Researcher: The binder covers an exposed strand, a helix and the loop between them on futalosine hydrolase from a Chitinophagaceae bacterium. The target sequence, possibly just one domain, is MNILLVSATEFEIAPFRDHFINNPGEYPGISLTFLKTGVGLVATAIRLTKELSVSNPELLIQAGIAGTFDNNTQLGTVYRVNRDRIADLGVEEEGTWKDVFDLNLADQDAPPFLNGWLNENDSVKFFAGIPSASAISVNEITTRRERIQQLVAAYDPVLESMEGAAFHEVAMEFRLPFVQIRAVSNYIGERNKANWKMKDAINNLNEALKTEIALIASGQKDKI

The starting 63-residue minibinder is MVYEDEDGNRLEYDEEENLVRLINRDGDVLMEITQDDSVIRVILHEDADISPEFYKLIMDLLS

Co-folded model of the target and the binder:
Amino acid sequence: MNILLVSATEFEIAPFRDHFINNPGEYPGISLTFLKTGVGLVATAIRLTKELSVSNPELLIQAGIAGTFDNNTQLGTVYRVNRDRIADLGVEEEGTWKDVFDLNLADQDAPPFLNGWLNENDSVKFFAGIPSASAISVNEITTRRERIQQLVAAYDPVLESMEGAAFHEVAMEFRLPFVQIRAVSNYIGERNKANWKMKDAINNLNEALKTEIALIASGQKDKI
Amino acid sequence: MVYEDEDGNRLEYDEEENLVRLINRDGDVLMEITQDDSVIRVILHEDADISPEFYKLIMDLLS
Repeated sequence: MNILLVSATEFEIAPFRDHFINNPGEYPGISLTFLKTGVGLVATAIRLTKELSVSNPELLIQAGIAGTFDNNTQLGTVYRVNRDRIADLGVEEEGTWKDVFDLNLADQDAPPFLNGWLNENDSVKFFAGIPSASAISVNEITTRRERIQQLVAAYDPVLESMEGAAFHEVAMEFRLPFVQIRAVSNYIGERNKANWKMKDAINNLNEALKTEIALIASGQKDKI
Repeated sequence: MVYEDEDGNRLEYDEEENLVRLINRDGDVLMEITQDDSVIRVILHEDADISPEFYKLIMDLLS
């Protein structure tokens, strides 16, 4: 099975990459391409589209860190993202946020969108043991209390990333199976980085990749 | 460049293609690794064990 593993940075997936190279016997029949896109929606869309024009992976996995709007979530928790959308494509007028769908500049139900969301692929059964959460994607990391309140009211998100919606949209346009995996590094609005759990998030993300991709390899062995 | 262990396993590096091959004593290619600035491709052809020595060589060649 040919898997494309996508991350914004090498740093986020290096522990799993090094483990895979050092332990190929744990992953029989798995070939991996590791794509570093750079940070952000545009970088992700461009680099992923270029790679998919020259390769034919059977599964796309995006792995990275994220912030959370849910103060009850333990930092370091790994989620599977069940839906994503761009949250800062629109206008704020008189304190009211309106996105491009509210403005009728795009159709919220034109494929691949459903009610403005880019949903996970229901036919993908990998990473099923990991809890799911909704996410939004932004170009500007959310910090202001008023903006947090606007985004929660508009989208009721659990997670925020800078890449997830682009990954979903490109994968859906190419009609390829895909999974987005995010480990929570921080609470949204917390700017004291001493309160972030970056190392724990990256460790847990990479442990999840080691386990779940080995399960994919095991499932391929059973398909004779 | 070619490195061979005592068991006849080989690690071959093609500098022009930036390509690493792991080859068993019977001449079977077990694993191939290529990279550029953005992409690392790891093709696993057969089940492979990798020694700490070969792992260190691979990491040095890919750095």

Modeller: The binder's fifth strand pairs with the target's strand around L32 and F34, while its side chains cover target F20, I21 and P24. Every structure and outcome here comes from computation, not an assay.

Researcher: The first trial is L22I+S38G+A48F+Y55F. Binder L22 has no lasting target contact, S38 pairs its backbone with target K36, A48 meets target P24 and G25, and Y55 touches target N22. What happens?

Modeller: The set is predicted to be beneficial and becomes the working design. G38 keeps the backbone bond, F48 retains P24 but not G25, and F55 spreads over target D18, I21 and N22. Binder D37 trades target K36 for R47, forming a salt bridge. Broader nonpolar coverage may help, but no single mutation can take the credit.

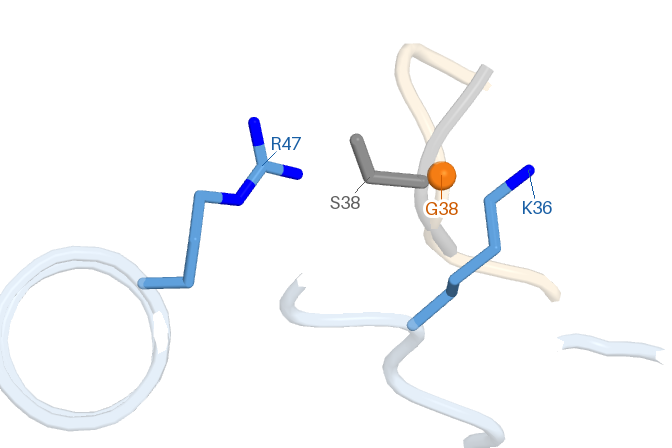
S38G beside target K36 and R47, with the old side chain gray, the new orange and target residues blue. In every panel, a dashed line is a polar contact in that particular model; a bond that most other predictions lack is treated as absent in the text.

Researcher: What about E46K, at a binder loop position with no persistent contact?

Modeller: It is predicted to be neutral, so E46 stays. Lysine finds no partner either, probably leaving the charge reversal unfelt.

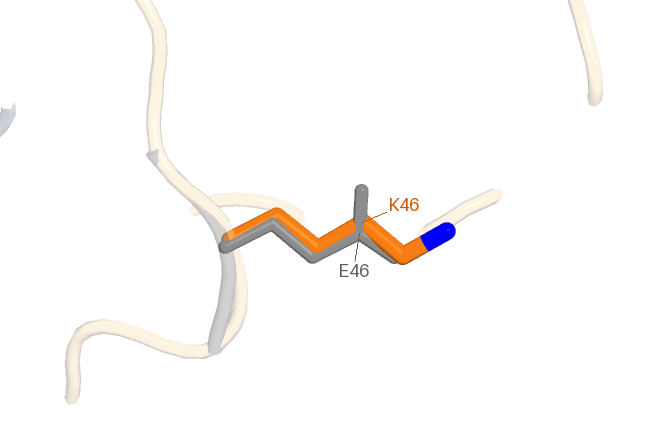
E46K, with no target residue close enough to draw.

Researcher: And I50Q? That loop isoleucine rests against target N22 and P24.

Modeller: This is predicted to strengthen binding and joins the working design. Glutamine keeps both contacts and hydrogen-bonds to the backbone of target I21. Its amide likely satisfies a polar group that isoleucine cannot.

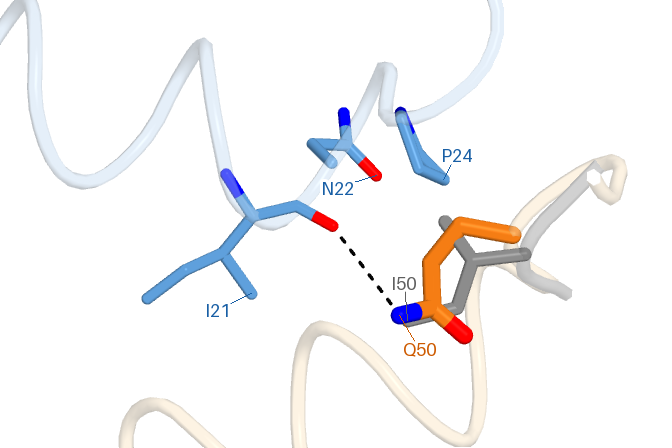
I50Q with target I21, N22 and P24.

Researcher: Next is D37S+I40M+L44F+F55Y. In binder order, these residues meet target R47; F34; P24 and S31; and D18, I21 and N22.

Modeller: The combination is predicted to be severely damaging and is discarded. M40 reaches target R17, F44 touches target F20 and I21, and Y55 hydrogen-bonds to D18. However, the R47 salt bridge and the backbone bond to S31 disappear, which may outweigh those additions.

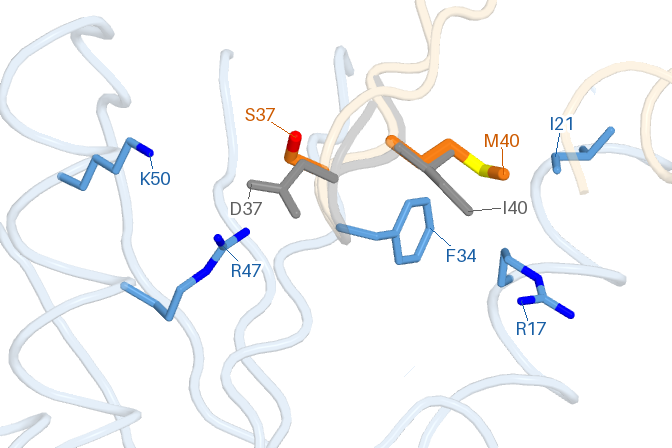
I40M and D37S with target R17, I21, F34, R47 and K50.

Researcher: How about I40V+L44R? Binder I40 lies against target F34 and pairs with its backbone; L44 covers target P24 and bonds to S31.

Modeller: The pair is expected to hurt, so neither is kept. V40 preserves its contacts, and R44 hydrogen-bonds to the backbone of target P24, Y27 and I30. But binder M31, I33 and Q50 lose contact with target P24, I21 and N22, respectively. Accommodating arginine may disturb its neighbours.

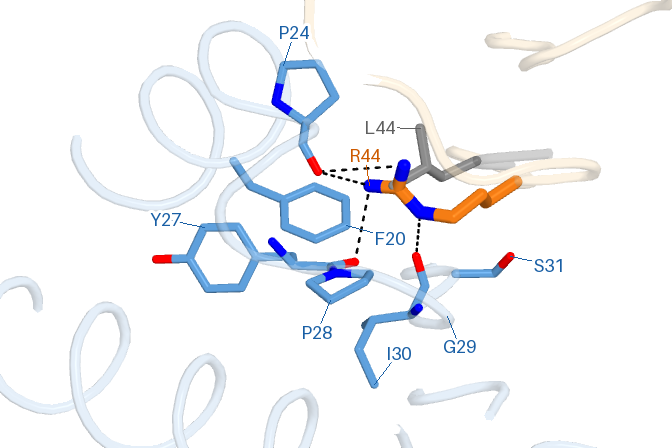
L44R with the target loop, including P24, Y27 and I30.

Researcher: Consider R41Q+Q50R. Binder R41 touches target T33 and forms a salt bridge with E51, while Q50 bonds to the target's I21 backbone.

Modeller: Together they are predicted to destabilize the complex greatly, and are dropped. Q41 only grazes the target strand, without the salt bridge. R50 bonds to target N22 instead of I21 and leaves P24. Either loss could be responsible.

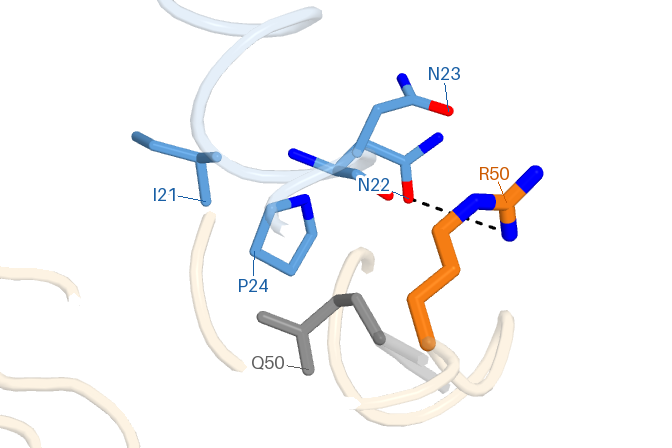
Q50R with target I21, N22, N23 and P24.

Researcher: Then D37S+V39M+V42I+M59K? Binder D37 pairs with target R47, V39 skims the target strand, V42 sits against target F20, I21 and F34, and M59 touches target D18 and I21.

Modeller: Binding is predicted to weaken sharply, so the working design stands. I42 keeps its partners and M39 touches target T33. K59 forms a salt bridge with D18 but leaves I21, while the R47 bridge and binder I40's side-chain contact with F34 go. The new charge pair seemingly cannot compensate.

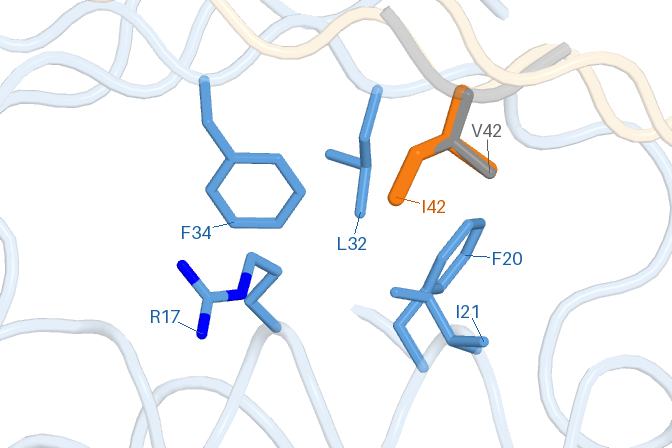
V42I among target R17, F20, I21, L32 and F34.

Researcher: What does Y3F do? That tyrosine, in the binder's first strand, has no regular target partner.

Modeller: It is predicted to be tolerated, without gain, and is not adopted. Phenylalanine also stays clear of the target, so the hydroxyl probably matters little.

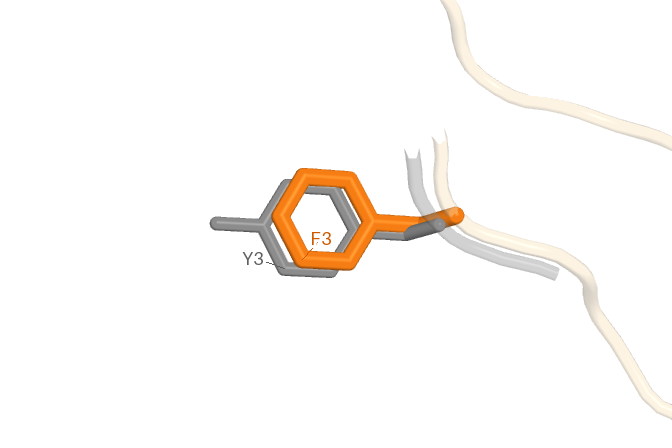
Y3F, with no target residue near enough to show.

Researcher: Now V39I+I40L+R41Y+F48Q. Binder V39 brushes the target, I40 meets target F34, R41 pairs with target E51, and F48 covers target P24.

Modeller: This is predicted to be highly deleterious and is rejected. The binder cannot be placed reliably, so new contacts are unknown. Removing both a positive charge and a nonpolar ring is a plausible cause.

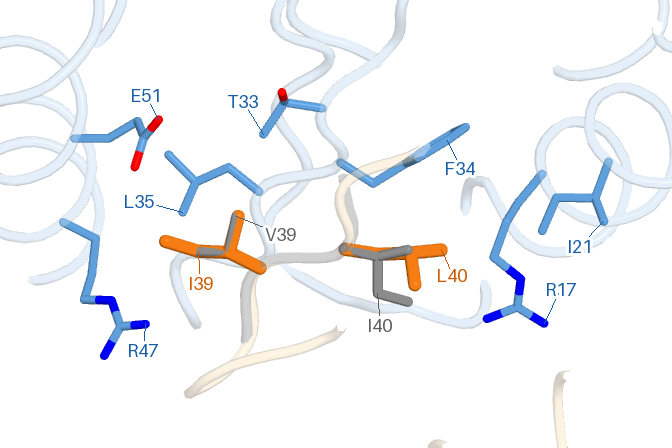
I40L and V39I with target residues including T33, F34 and L35.

Researcher: And L44P alone, replacing the leucine that meets target P24 and S31?

Modeller: The predicted effect is neutral, and leucine stays. Proline, lacking a backbone NH, gives up the S31 bond and touches target F20 instead of P24. Binder R41 and D47 gain hydrogen bonds to target T33 and G25, perhaps offsetting the losses.

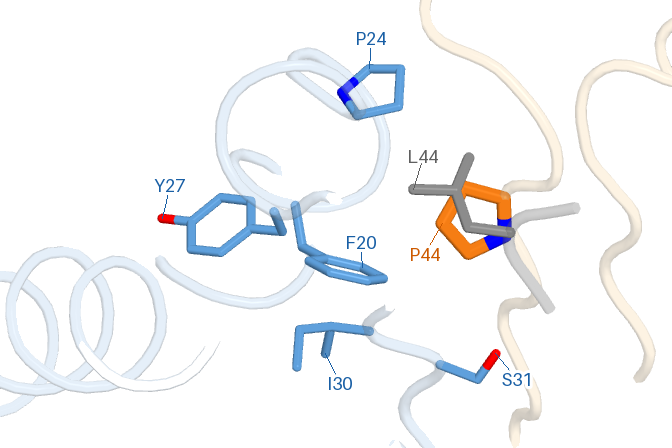
L44P with target F20, P24, Y27, I30 and S31.

Researcher: Does I43T matter? The isoleucine only brushes target S31.

Modeller: It is expected neither to help nor to hurt, and is left out. Threonine is equally peripheral and, being beta-branched too, probably suits the strand.

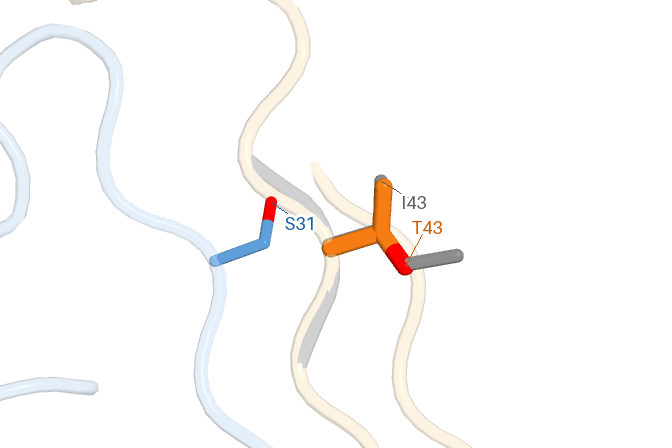
I43T beside target S31.

Researcher: What of V29L+L61I, in a binder loop and the helix? Neither residue consistently touches the target.

Modeller: The pair is predicted to be advantageous, and both enter the working design. Neither new side chain engages the target, so the contacts do not explain the gain.

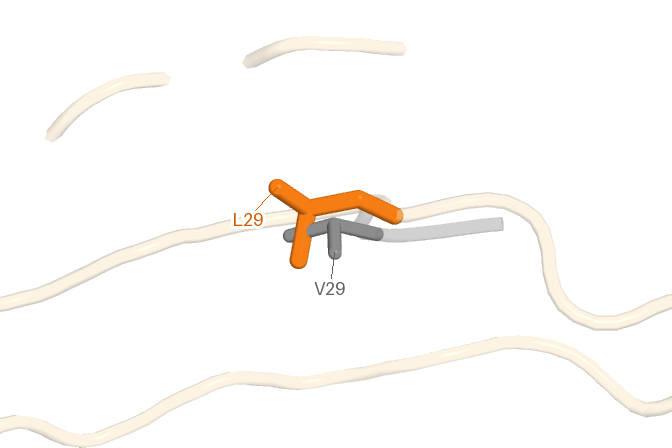
V29L, with no target residue within drawing range.

Researcher: And N18G+D49K? These binder strand and loop residues also lack stable target contacts.

Modeller: Predicted binding is about the same, so neither is retained. Both replacements remain unengaged, which likely explains it.

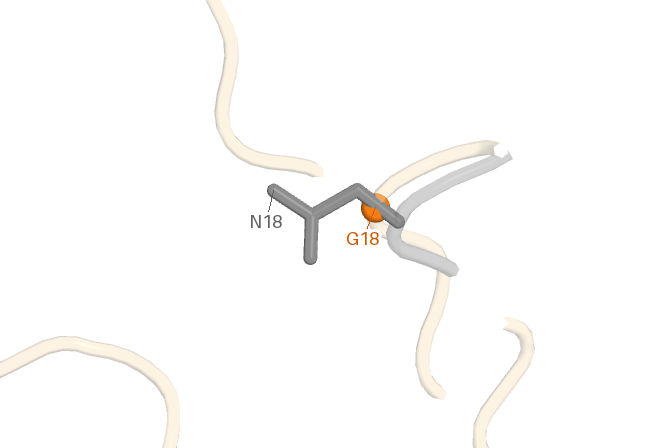
N18G, with no target residue close enough to appear.

Researcher: Suppose the pair is T34L+D49K, with binder T34 likewise off the interface?

Modeller: That is predicted to be neutral too, leaving the working design unchanged. Neither side chain gains a partner, suggesting that charge at binder position 49 matters little.

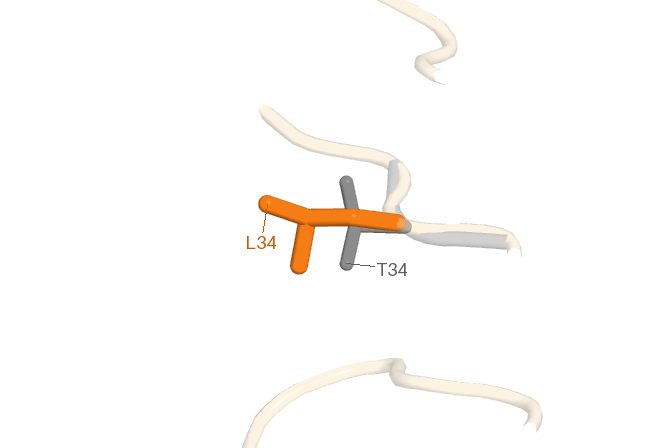
T34L, with no target residue nearby to draw.

Researcher: Next comes M31L+L44R. Both original binder residues lean on target P24.

Modeller: They are predicted to weaken binding and are set aside. L31 loses P24. R44 again bonds to the target loop's backbone, and binder I33 again loses target I21, as does Q50's hydrogen bond. The repetition casts suspicion on arginine, though it never appears alone.

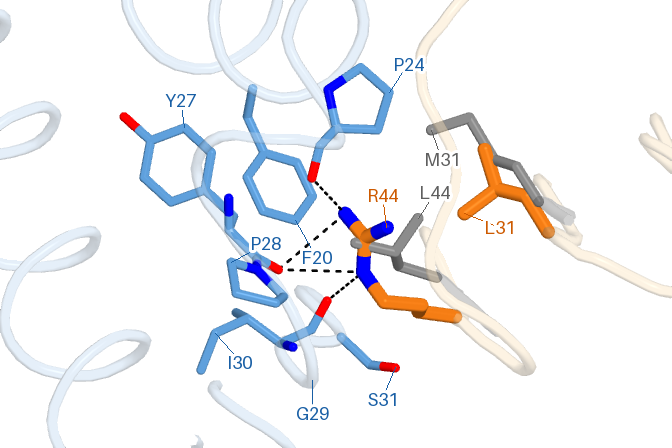
L44R and M31L with target residues including P24, Y27 and I30.

Researcher: What about M31G+I33Y+L44I+D47L? Binder M31 and L44 touch target P24, I33 touches target I21, and D47 touches target P28.

Modeller: The set is expected to hurt badly and is not kept. Y33, I44 and L47 retain those partners, but G31 loses P24, and binder I58 and M59 lose target I21 and D18. Glycine may loosen the binder's strand while bulky tyrosine displaces its helix.

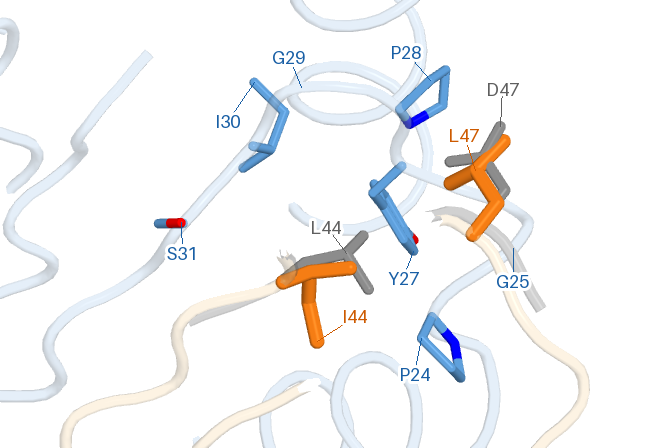
L44I and D47L along the target loop, including P24, G25 and P28.

Researcher: And V39I+F55Y? Binder V39 makes only glancing contacts, and F55 covers target D18, I21 and N22.

Modeller: This is predicted to destabilize the complex, so both are declined. I39 reaches target L35, but Y55 loses I21. Tyrosine's hydroxyl may favor a different ring position, although I39 could share the blame.

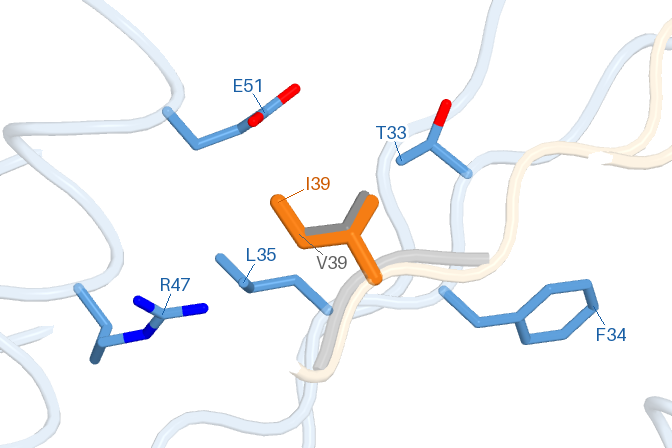
V39I with target T33, F34, L35, R47 and E51.

Researcher: How does G38F+V42I+D47I+F55N fare? Binder G38 bonds to target K36, V42 meets target F20, I21 and F34, D47 touches target P28, and F55 lies over the target helix.

Modeller: It is predicted to be very damaging and is discarded. No dependable arrangement of the complex emerges. Crowding at the paired strand or losing the F55 ring might be responsible.

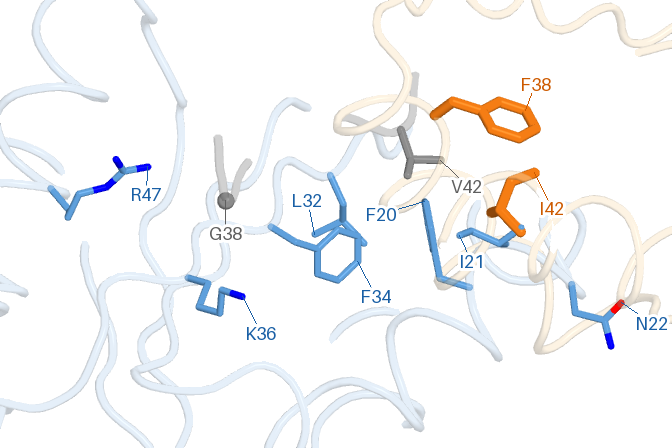
V42I and G38F laid onto the earlier design's pose, with target residues including F20, I21, F34 and K36.

Researcher: Which design comes out best overall?

Modeller: The one carrying L22I+V29L+S38G+A48F+I50Q+Y55F+L61I, predicted to bind far better than the start, with a confidently modelled interface. Its sequence is MVYEDEDGNRLEYDEEENLVRIINRDGDLLMEITQDDGVIRVILHEDFDQSPEFFKLIMDILS

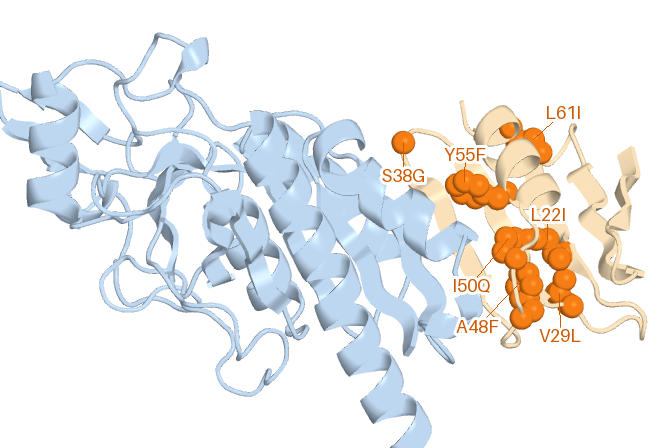
The final complex, with the target pale blue, the binder pale orange and side chains differing from the start as orange spheres.

Researcher: So what does this target want from a binder?

Modeller: The predictions favor backbone pairing of binder G38, I40 and V42 with target K36, F34 and L32, surrounded by nonpolar side chains. Binder V42 covers target F20, I21 and F34; I33, F55, I58 and M59 gather around target I21; and M31, L44 and F48 cover target P24.

Among polar residues, the clearest preference is glutamine at binder position 50, bonding to the target's I21 backbone. The predictions also favor keeping acidic binder D37 opposite target R47 and K50, and basic R41 opposite target E51.

They argue against removing those charges, shortening binder M31, or introducing R44 or Y55, though that evidence comes from combined mutations. New hydrogen bonds or salt bridges appear to be a poor trade when they cost nonpolar contact around target I21 and P24.